Fitting an antibody to an Icd-like protein

A binder at this site faces two kinds of chemistry: strands rich in hydrophobic side chains, and charged helical residues that need water or polar partners. The target is a host cell division inhibitor Icd-like protein from Enterobacterales, possibly a single domain of it. The binder is an antibody Fv.

Target sequence: MSNITTAPQRFTFLFLAVVRANPQAHPHREQITAISEREARSLLAGRFVLVFAGRLPVLGEIHA

Starting design: VH: QVQLVQSGAEVKKPGSSVKVSCKASGGIFIFLMGLYSWVRQAPGQGLEWMGGIIPGLGKINYAQKFQGRVTITADESTSTAYMELSSLRSEDTAVYYCARQGFIYGMDVWGQGTTVTVSS VL: DIQMTQSPSSVSTSVGDRVTITCRASQDIDDKVAWYQQKPGKAPKLLIYDADTLQSGVPSRFSGSGSGTDFTLTISTLQPEDFATYYCQQTFDFPFTFGGGTKVDIK

A model of the two together, with the target as the first chain:
Amino acid sequence: MSNITTAPQRFTFLFLAVVRANPQAHPHREQITAISEREARSLLAGRFVLVFAGRLPVLGEIHA
Amino acid sequence: QVQLVQSGAEVKKPGSSVKVSCKASGGIFIFLMGLYSWVRQAPGQGLEWMGGIIPGLGKINYAQKFQGRVTITADESTSTAYMELSSLRSEDTAVYYCARQGFIYGMDVWGQGTTVTVSS
Amino acid sequence: DIQMTQSPSSVSTSVGDRVTITCRASQDIDDKVAWYQQKPGKAPKLLIYDADTLQSGVPSRFSGSGSGTDFTLTISTLQPEDFATYYCQQTFDFPFTFGGGTKVDIK
Repeated sequence: MSNITTAPQRFTFLFLAVVRANPQAHPHREQITAISEREARSLLAGRFVLVFAGRLPVLGEIHA
Repeated sequence: QVQLVQSGAEVKKPGSSVKVSCKASGGIFIFLMGLYSWVRQAPGQGLEWMGGIIPGLGKINYAQKFQGRVTITADESTSTAYMELSSLRSEDTAVYYCARQGFIYGMDVWGQGTTVTVSS
Repeated sequence: DIQMTQSPSSVSTSVGDRVTITCRASQDIDDKVAWYQQKPGKAPKLLIYDADTLQSGVPSRFSGSGSGTDFTLTISTLQPEDFATYYCQQTFDFPFTFGGGTKVDIK
């Protein structure tokens, strides 16, 4: 009996962003940690127009 | 619609450097809100992504193969991206393209290409 | 780095045929694949992004499908202007690597 499912890998996503309410604003950085880009965008896209700028894995949280 | 115009063809000797420019039309906001990639194609060969810059963040990514030889920069005041490749070898003979990606996940605007020939 | 394995490397075919080109990614890339057409002496042209979204101005005979690791570009009824080289590209993470290309030639 050995069924241990590890938590999904999370990433810190980086976006170039412009506030939807003010497209004249200078673009800025937005950053969010999520399990997928789809989740990251779902949390930010309501407020911002986004250009993908990178993803970095969150180095594992291992609880021995 | 954004257009990308690149600098002209170059003939270089081995060991030298080349710097290719890519001027974007459409003004500073269009320039800042994009990812500008450099893609090369040797004669008879496929497309090879070299690196790219997001001018609005000043963020640069290089393909590992070119790390240490390629320098990618952007000048906001002229809406121009640059790619400099150093320590040129004959294998660097290729057409060098710049290409822009905005909000969609594809390079929908391409420069005309710059032919760089490296020969002794 | 994410590798994109494109096949076939070439295909000889006739006007009116259905052409299918595949790409396999070395890892799950969700739907982050773009497809390009390139004619000799010209810059590539975007056909499809996000695996199945047709770029504006691209004829409906072009379609894409797939998710995860396996992706397909289909030309349903090949036209004379479709003889070209086709490339896939993953747009999931840097570096944004290309497949090796597929040359579509007249038989």

Binder residues are marked HC (heavy chain) or LC (light chain), and unmarked residues belong to the target. Numbering runs sequentially along each chain. Every structure and binding effect here is computed, not measured. Each trial makes substitutions in the working design, the best so far, and is compared with it.

With HC F29→S, HC L32→W and LC D93→I, would the binder hold the target more firmly? No, less firmly, by prediction. HC S29 gives up a faint contact with the P23 loop, while HC W32 rests on H26 and P27 as leucine did. LC I93 reaches P57, but the salt bridge from LC D30 to R38 disappears. No single substitution can be blamed.

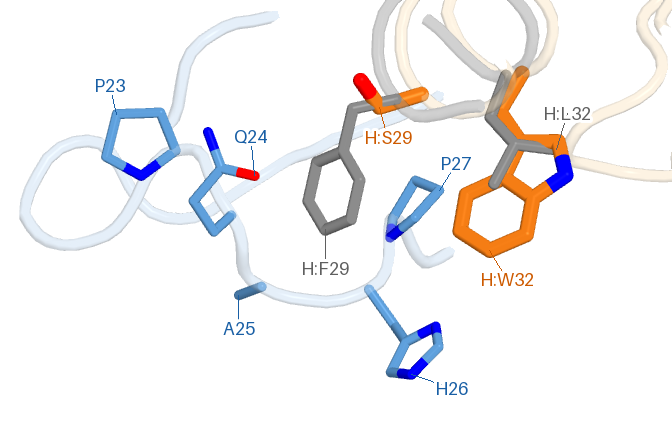
HC L32→W and HC F29→S beside target P23 to P27, with old side chains gray, new ones orange and target residues blue. The close-ups each come from a single predicted structure, whose polar contacts are dashed; the text follows the consensus of the predictions, so the two can differ.

What consequence does HC G34→F have? Predicted binding becomes weaker. This CDR-H1 glycine grazes L16, whereas phenylalanine finds no steady partner, and neighboring HC M33 loses L16 and P27. The ring may displace the loop.

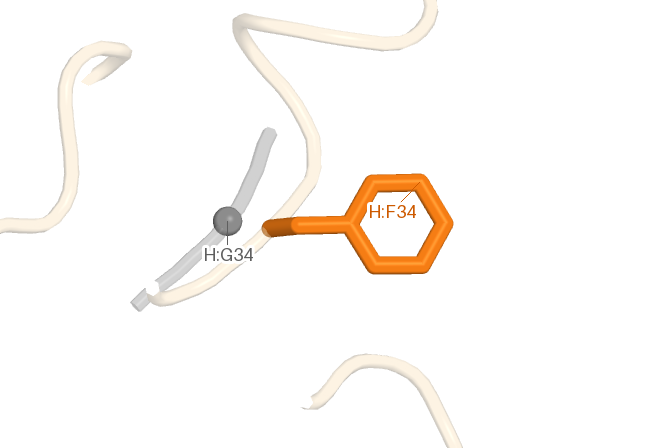
HC G34→F, with no target residue close enough to draw.

Do HC F29→P, HC G102→D and LC F92→S strengthen, weaken or preserve binding? They weaken it greatly, by this estimate. Beforehand, the heavy-chain pair touch the target only lightly, and LC F92 lies against R55. The variant cannot be placed reliably, so no new contacts explain the loss.

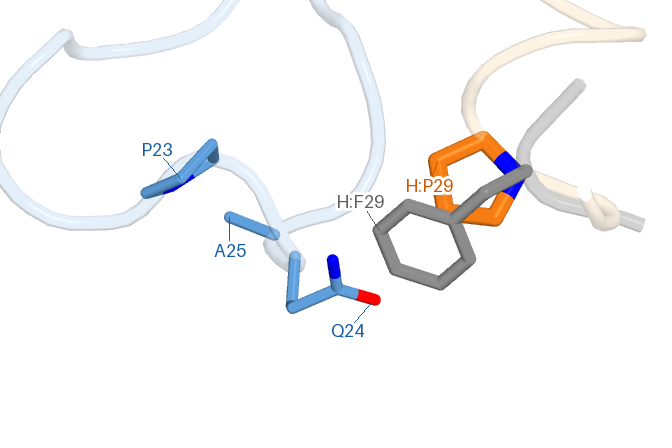
HC F29→P beside target P23, Q24 and A25.

Is binding preserved with HC L57→W? It is predicted to improve, and the substitution is kept. In CDR-H2, leucine meets L16 and R29; tryptophan also covers L14, F15 and A53. Its broad ring plausibly suits this hydrophobic strand surface.

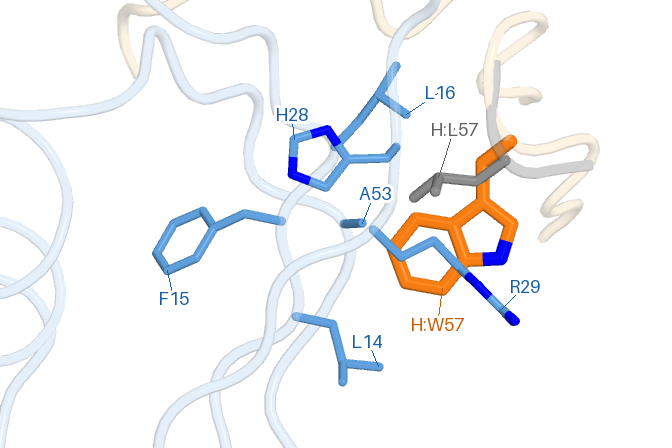
HC L57→W among target L14, F15, L16, R29 and A53.

What is the verdict on HC F29→Q: tighter, looser or the same? Tighter, as computed, so it joins the working design. Phenylalanine here leans on V18 and P23. Glutamine instead rests against Q24 and hydrogen-bonds to the backbone of P23 and A25, suggesting that this target loop suits a polar neighbor.

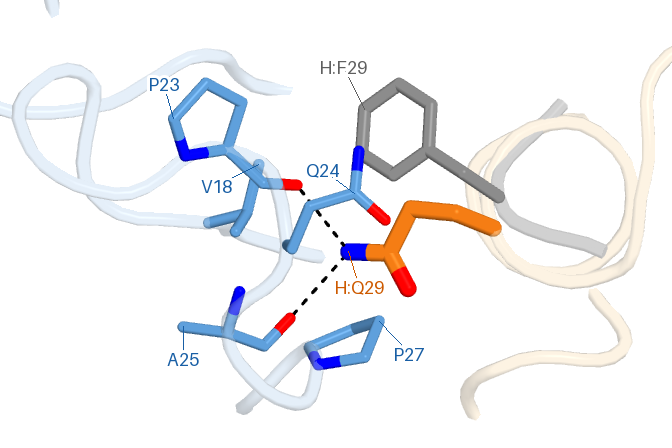
HC F29→Q near target V18, P23, Q24 and A25.

Do HC L32→R, HC G34→F and LC F94→G make a stronger binder or a weaker one? A far weaker one, by prediction. The original HC L32 touches P27, and LC F94 covers F52 and A53. Losing these hydrophobic groups may compound the cost of HC F34, but the variant's placement is too uncertain to tell.

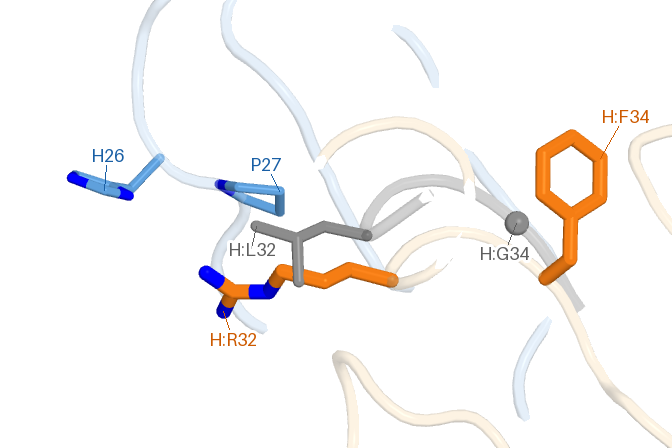
HC L32→R and HC G34→F with target H26 and P27.

Would HC W57→Q give a firmer hold? No, the modelled hold is less firm. Glutamine retains R29 but leaves L14, F15, L16 and A53, and a salt bridge from LC D31 to R38 also goes. Lost hydrophobic cover is a likely cause.

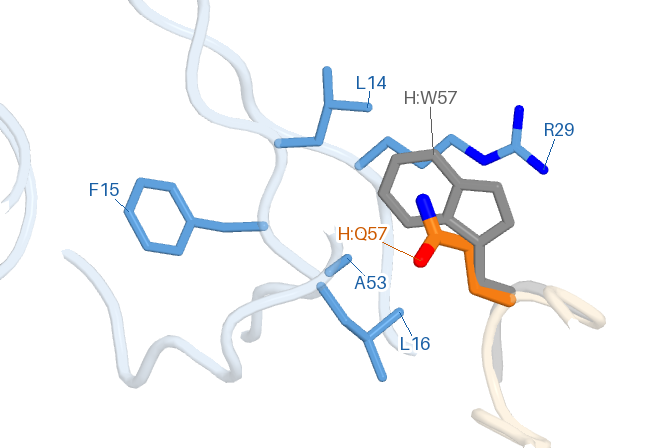
HC W57→Q among target L14, F15, L16, R29 and A53.

What does HC F103→Y do to binding? Predicted binding is essentially unchanged, and phenylalanine stays. Both residues bond to R41 through their CDR-H3 backbone, and tyrosine's added contact with V49 brings no evident benefit.

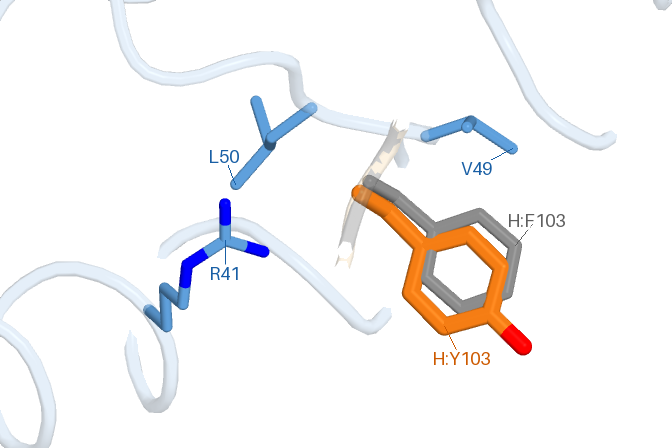
HC F103→Y near target R41, V49 and L50.

What is the best estimate for HC M33→F, LC F92→R and LC D93→Y together? They greatly weaken predicted binding. Flexible HC M33 nestles among L16, A17, V18, P27 and V49, and both light-chain residues meet R55. A rigid ring might fit poorly, and arginine might repel R55, but there is no dependable model of the variant complex to check.

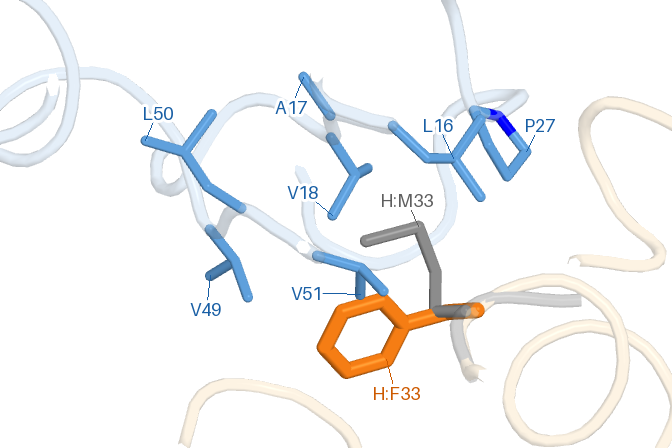
HC M33→F, laid onto the earlier design's pose, among target L16, A17, V18, P27 and V49.

Is binding preserved with LC F96→M? Yes, essentially, in the prediction, though the substitution is not kept. Methionine meets F52 as phenylalanine does, so this CDR-L3 contact apparently needs no aromatic ring.

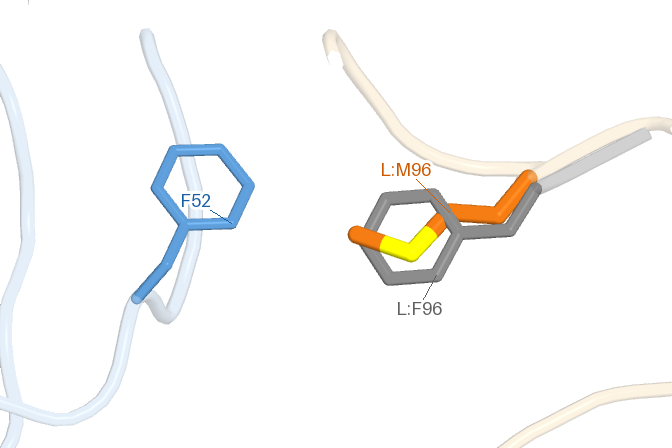
LC F96→M beside target F52.

Is binding tighter, looser or the same with HC G56→Y? Far looser, as computed. Glycine only brushes L16, while tyrosine lies against L16, H26 and P27 and hydrogen-bonds to the latter two. Yet HC Q29, HC L32 and HC M33 lose packing against Q24, P27 and A17, respectively. The ring may win its contacts by crowding CDR-H1.

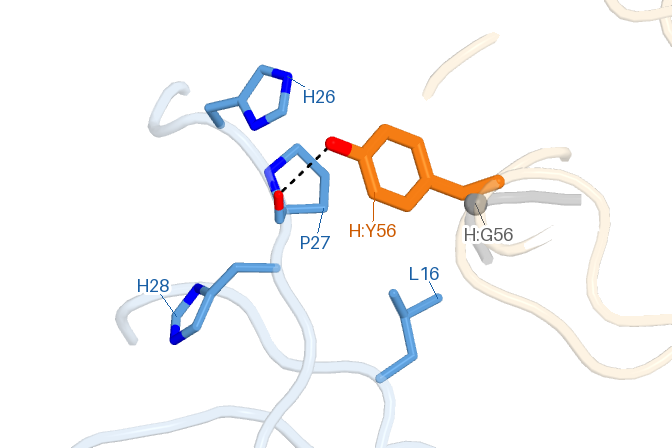
HC G56→Y near target L16, H26, P27 and H28.

Which describes the variant with HC F103→T, HC Y105→N and LC F92→Y: stronger or weaker? Stronger, by prediction, and all three are carried forward. HC T103 adds a hydrogen bond to the L50 backbone. HC N105 sheds tyrosine's packing but keeps the hydrogen bonds to E37 and R41, and LC Y92 gains one to R55. Better polar pairing may explain the gain, though no substitution can take individual credit.

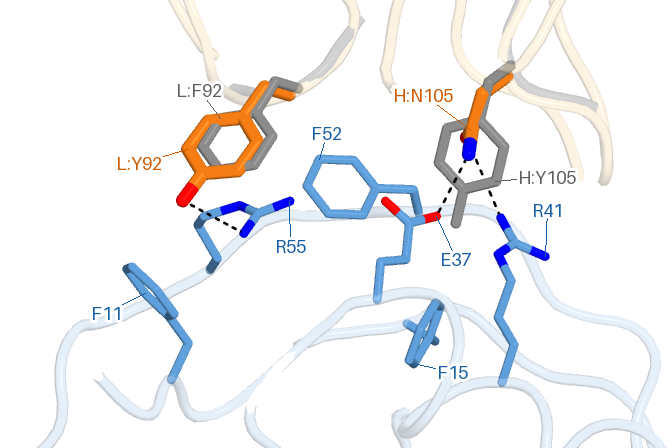
HC Y105→N and LC F92→Y with target E37, R41, F52 and R55.

Would HC G34→A, LC D31→E and LC D93→T make the binder hold more firmly? No, it is expected to hold about as before, and none is kept. HC A34 still grazes V51, LC E31 retains the salt bridge to R38, and LC T93 still meets R55. Each seems to do its predecessor's job.

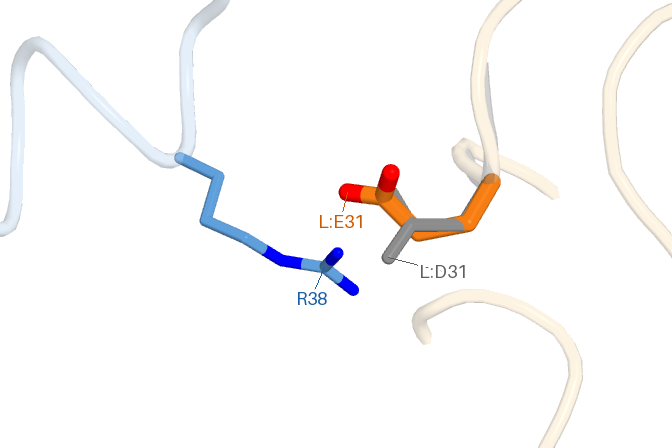
LC D31→E beside target R38.

What follows from HC Q29→S? Predicted binding hardly changes, and glutamine stays. Serine loses the hydrogen bonds to the target backbone and only skims P23 and Q24. Glutamine's earlier gain may therefore owe more to removing phenylalanine than to those bonds.

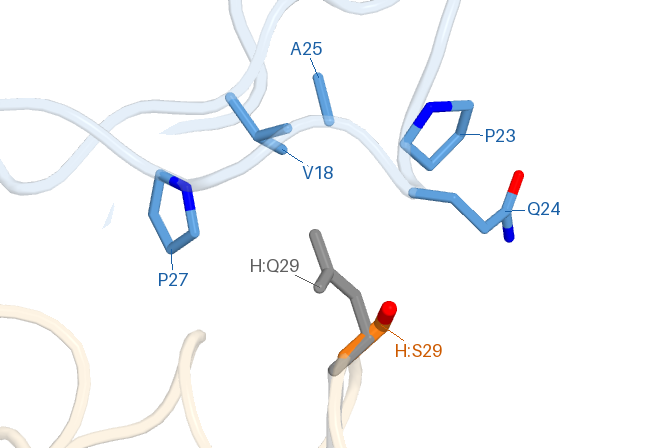
HC Q29→S near target P23, Q24 and A25.

Does HC W57→L strengthen, weaken or preserve binding? It preserves it, by this estimate, and tryptophan stays. Leucine contacts L16, H28 and R29, while HC K59 picks up L14. The contacts do not explain why tryptophan's earlier advantage vanishes here; it may depend on the intervening substitutions.

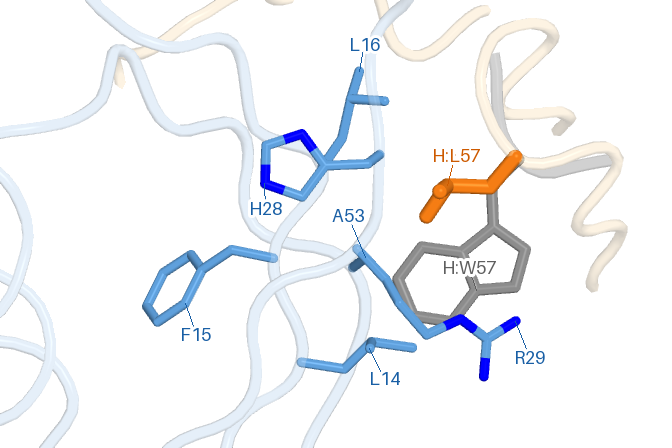
HC W57→L among target L14, L16, H28 and R29.

Is binding preserved when HC W57→L comes with LC D93→Q and LC F94→W? Yes, roughly, as modelled, and the working design stands. HC L57 sits as in the previous trial, LC Q93 leaves R55, and LC W94 trades packing on F52 and A53 for a hydrogen bond to the A53 backbone. A new salt bridge from LC K32 to E37 may help offset hydrogen bonds lost at L50 and R55.

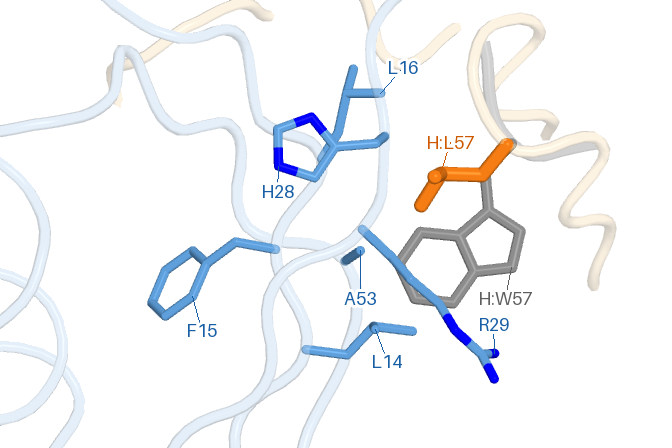
HC W57→L with target L14, F15, L16, H28, R29 and A53.

What is the verdict on HC M33→V, HC W57→Q and HC T103→W? Looser, by prediction. The shorter HC V33 keeps only V18 and P27, HC Q57 keeps only L16, and HC W103 exchanges the L50 bond for contact with V49. Thinner hydrophobic cover from the first two is a plausible cause, though their shares are unknown.

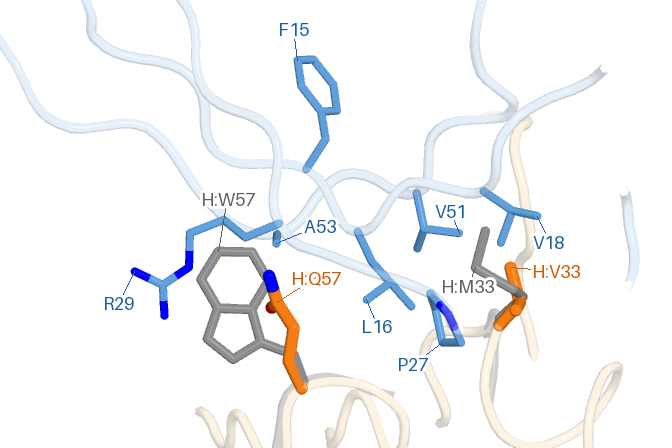
HC W57→Q and HC M33→V near target L16, V18, P27 and R29.

Does HC I54→T make a stronger binder or a weaker one? Neither, as computed, so isoleucine stays. Isoleucine rests on L16 and A53, whereas threonine scarcely reaches L16, and HC W57 loses its backbone bond to R29. These contacts appear dispensable here.

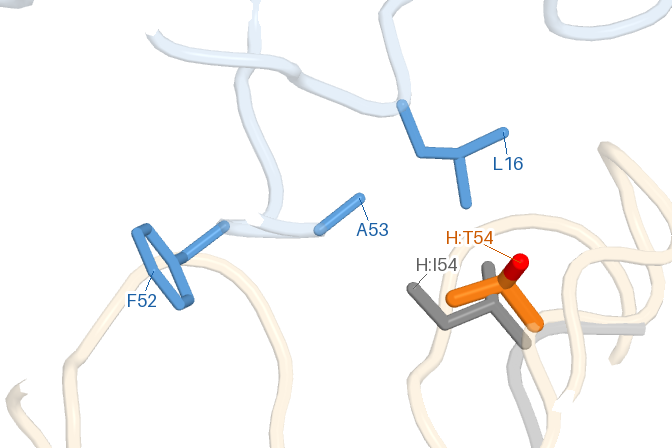
HC I54→T near target L16, F52 and A53.

The best design overall comes from the twelfth trial and is predicted to bind far better than the start, with a confidently modelled interface. It carries HC F29→Q, HC L57→W, HC F103→T, HC Y105→N and LC F92→Y.

Final design: VH: QVQLVQSGAEVKKPGSSVKVSCKASGGIQIFLMGLYSWVRQAPGQGLEWMGGIIPGWGKINYAQKFQGRVTITADESTSTAYMELSSLRSEDTAVYYCARQGTINGMDVWGQGTTVTVSS VL: DIQMTQSPSSVSTSVGDRVTITCRASQDIDDKVAWYQQKPGKAPKLLIYDADTLQSGVPSRFSGSGSGTDFTLTISTLQPEDFATYYCQQTYDFPFTFGGGTKVDIK

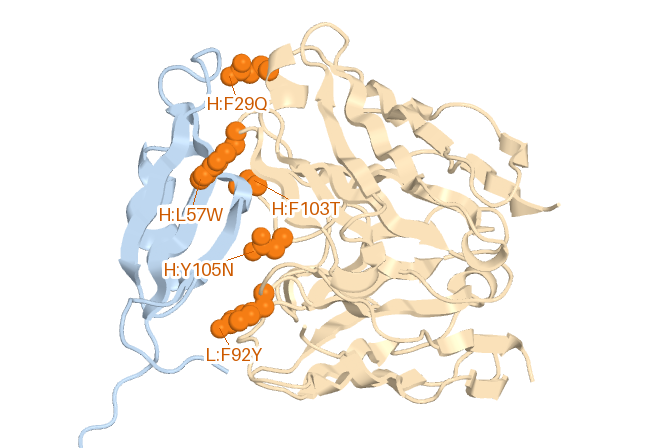
The final complex, with the target pale blue, the binder pale orange and side chains that differ from the start as orange spheres.

The predictions favor hydrophobic cover over the target's strands: tryptophan or leucine at HC 57 and methionine at HC 33 around L16, with LC F94 and either phenylalanine or methionine at LC 96 against F52. The cases for HC M33 and LC F94 rest only on contacts and combined substitutions. Beside the P23 loop, glutamine or serine suits HC 29. Around E37, R41, R55 and the L50 backbone, the predictions favor HC T103, HC N105 and LC Y92 as a hydrogen-bonding set, while either acid at LC 31 pairs with R38. They argue against glutamine at HC 57, and against bulky rings in place of HC G34 or HC G56, even where a ring makes new contacts.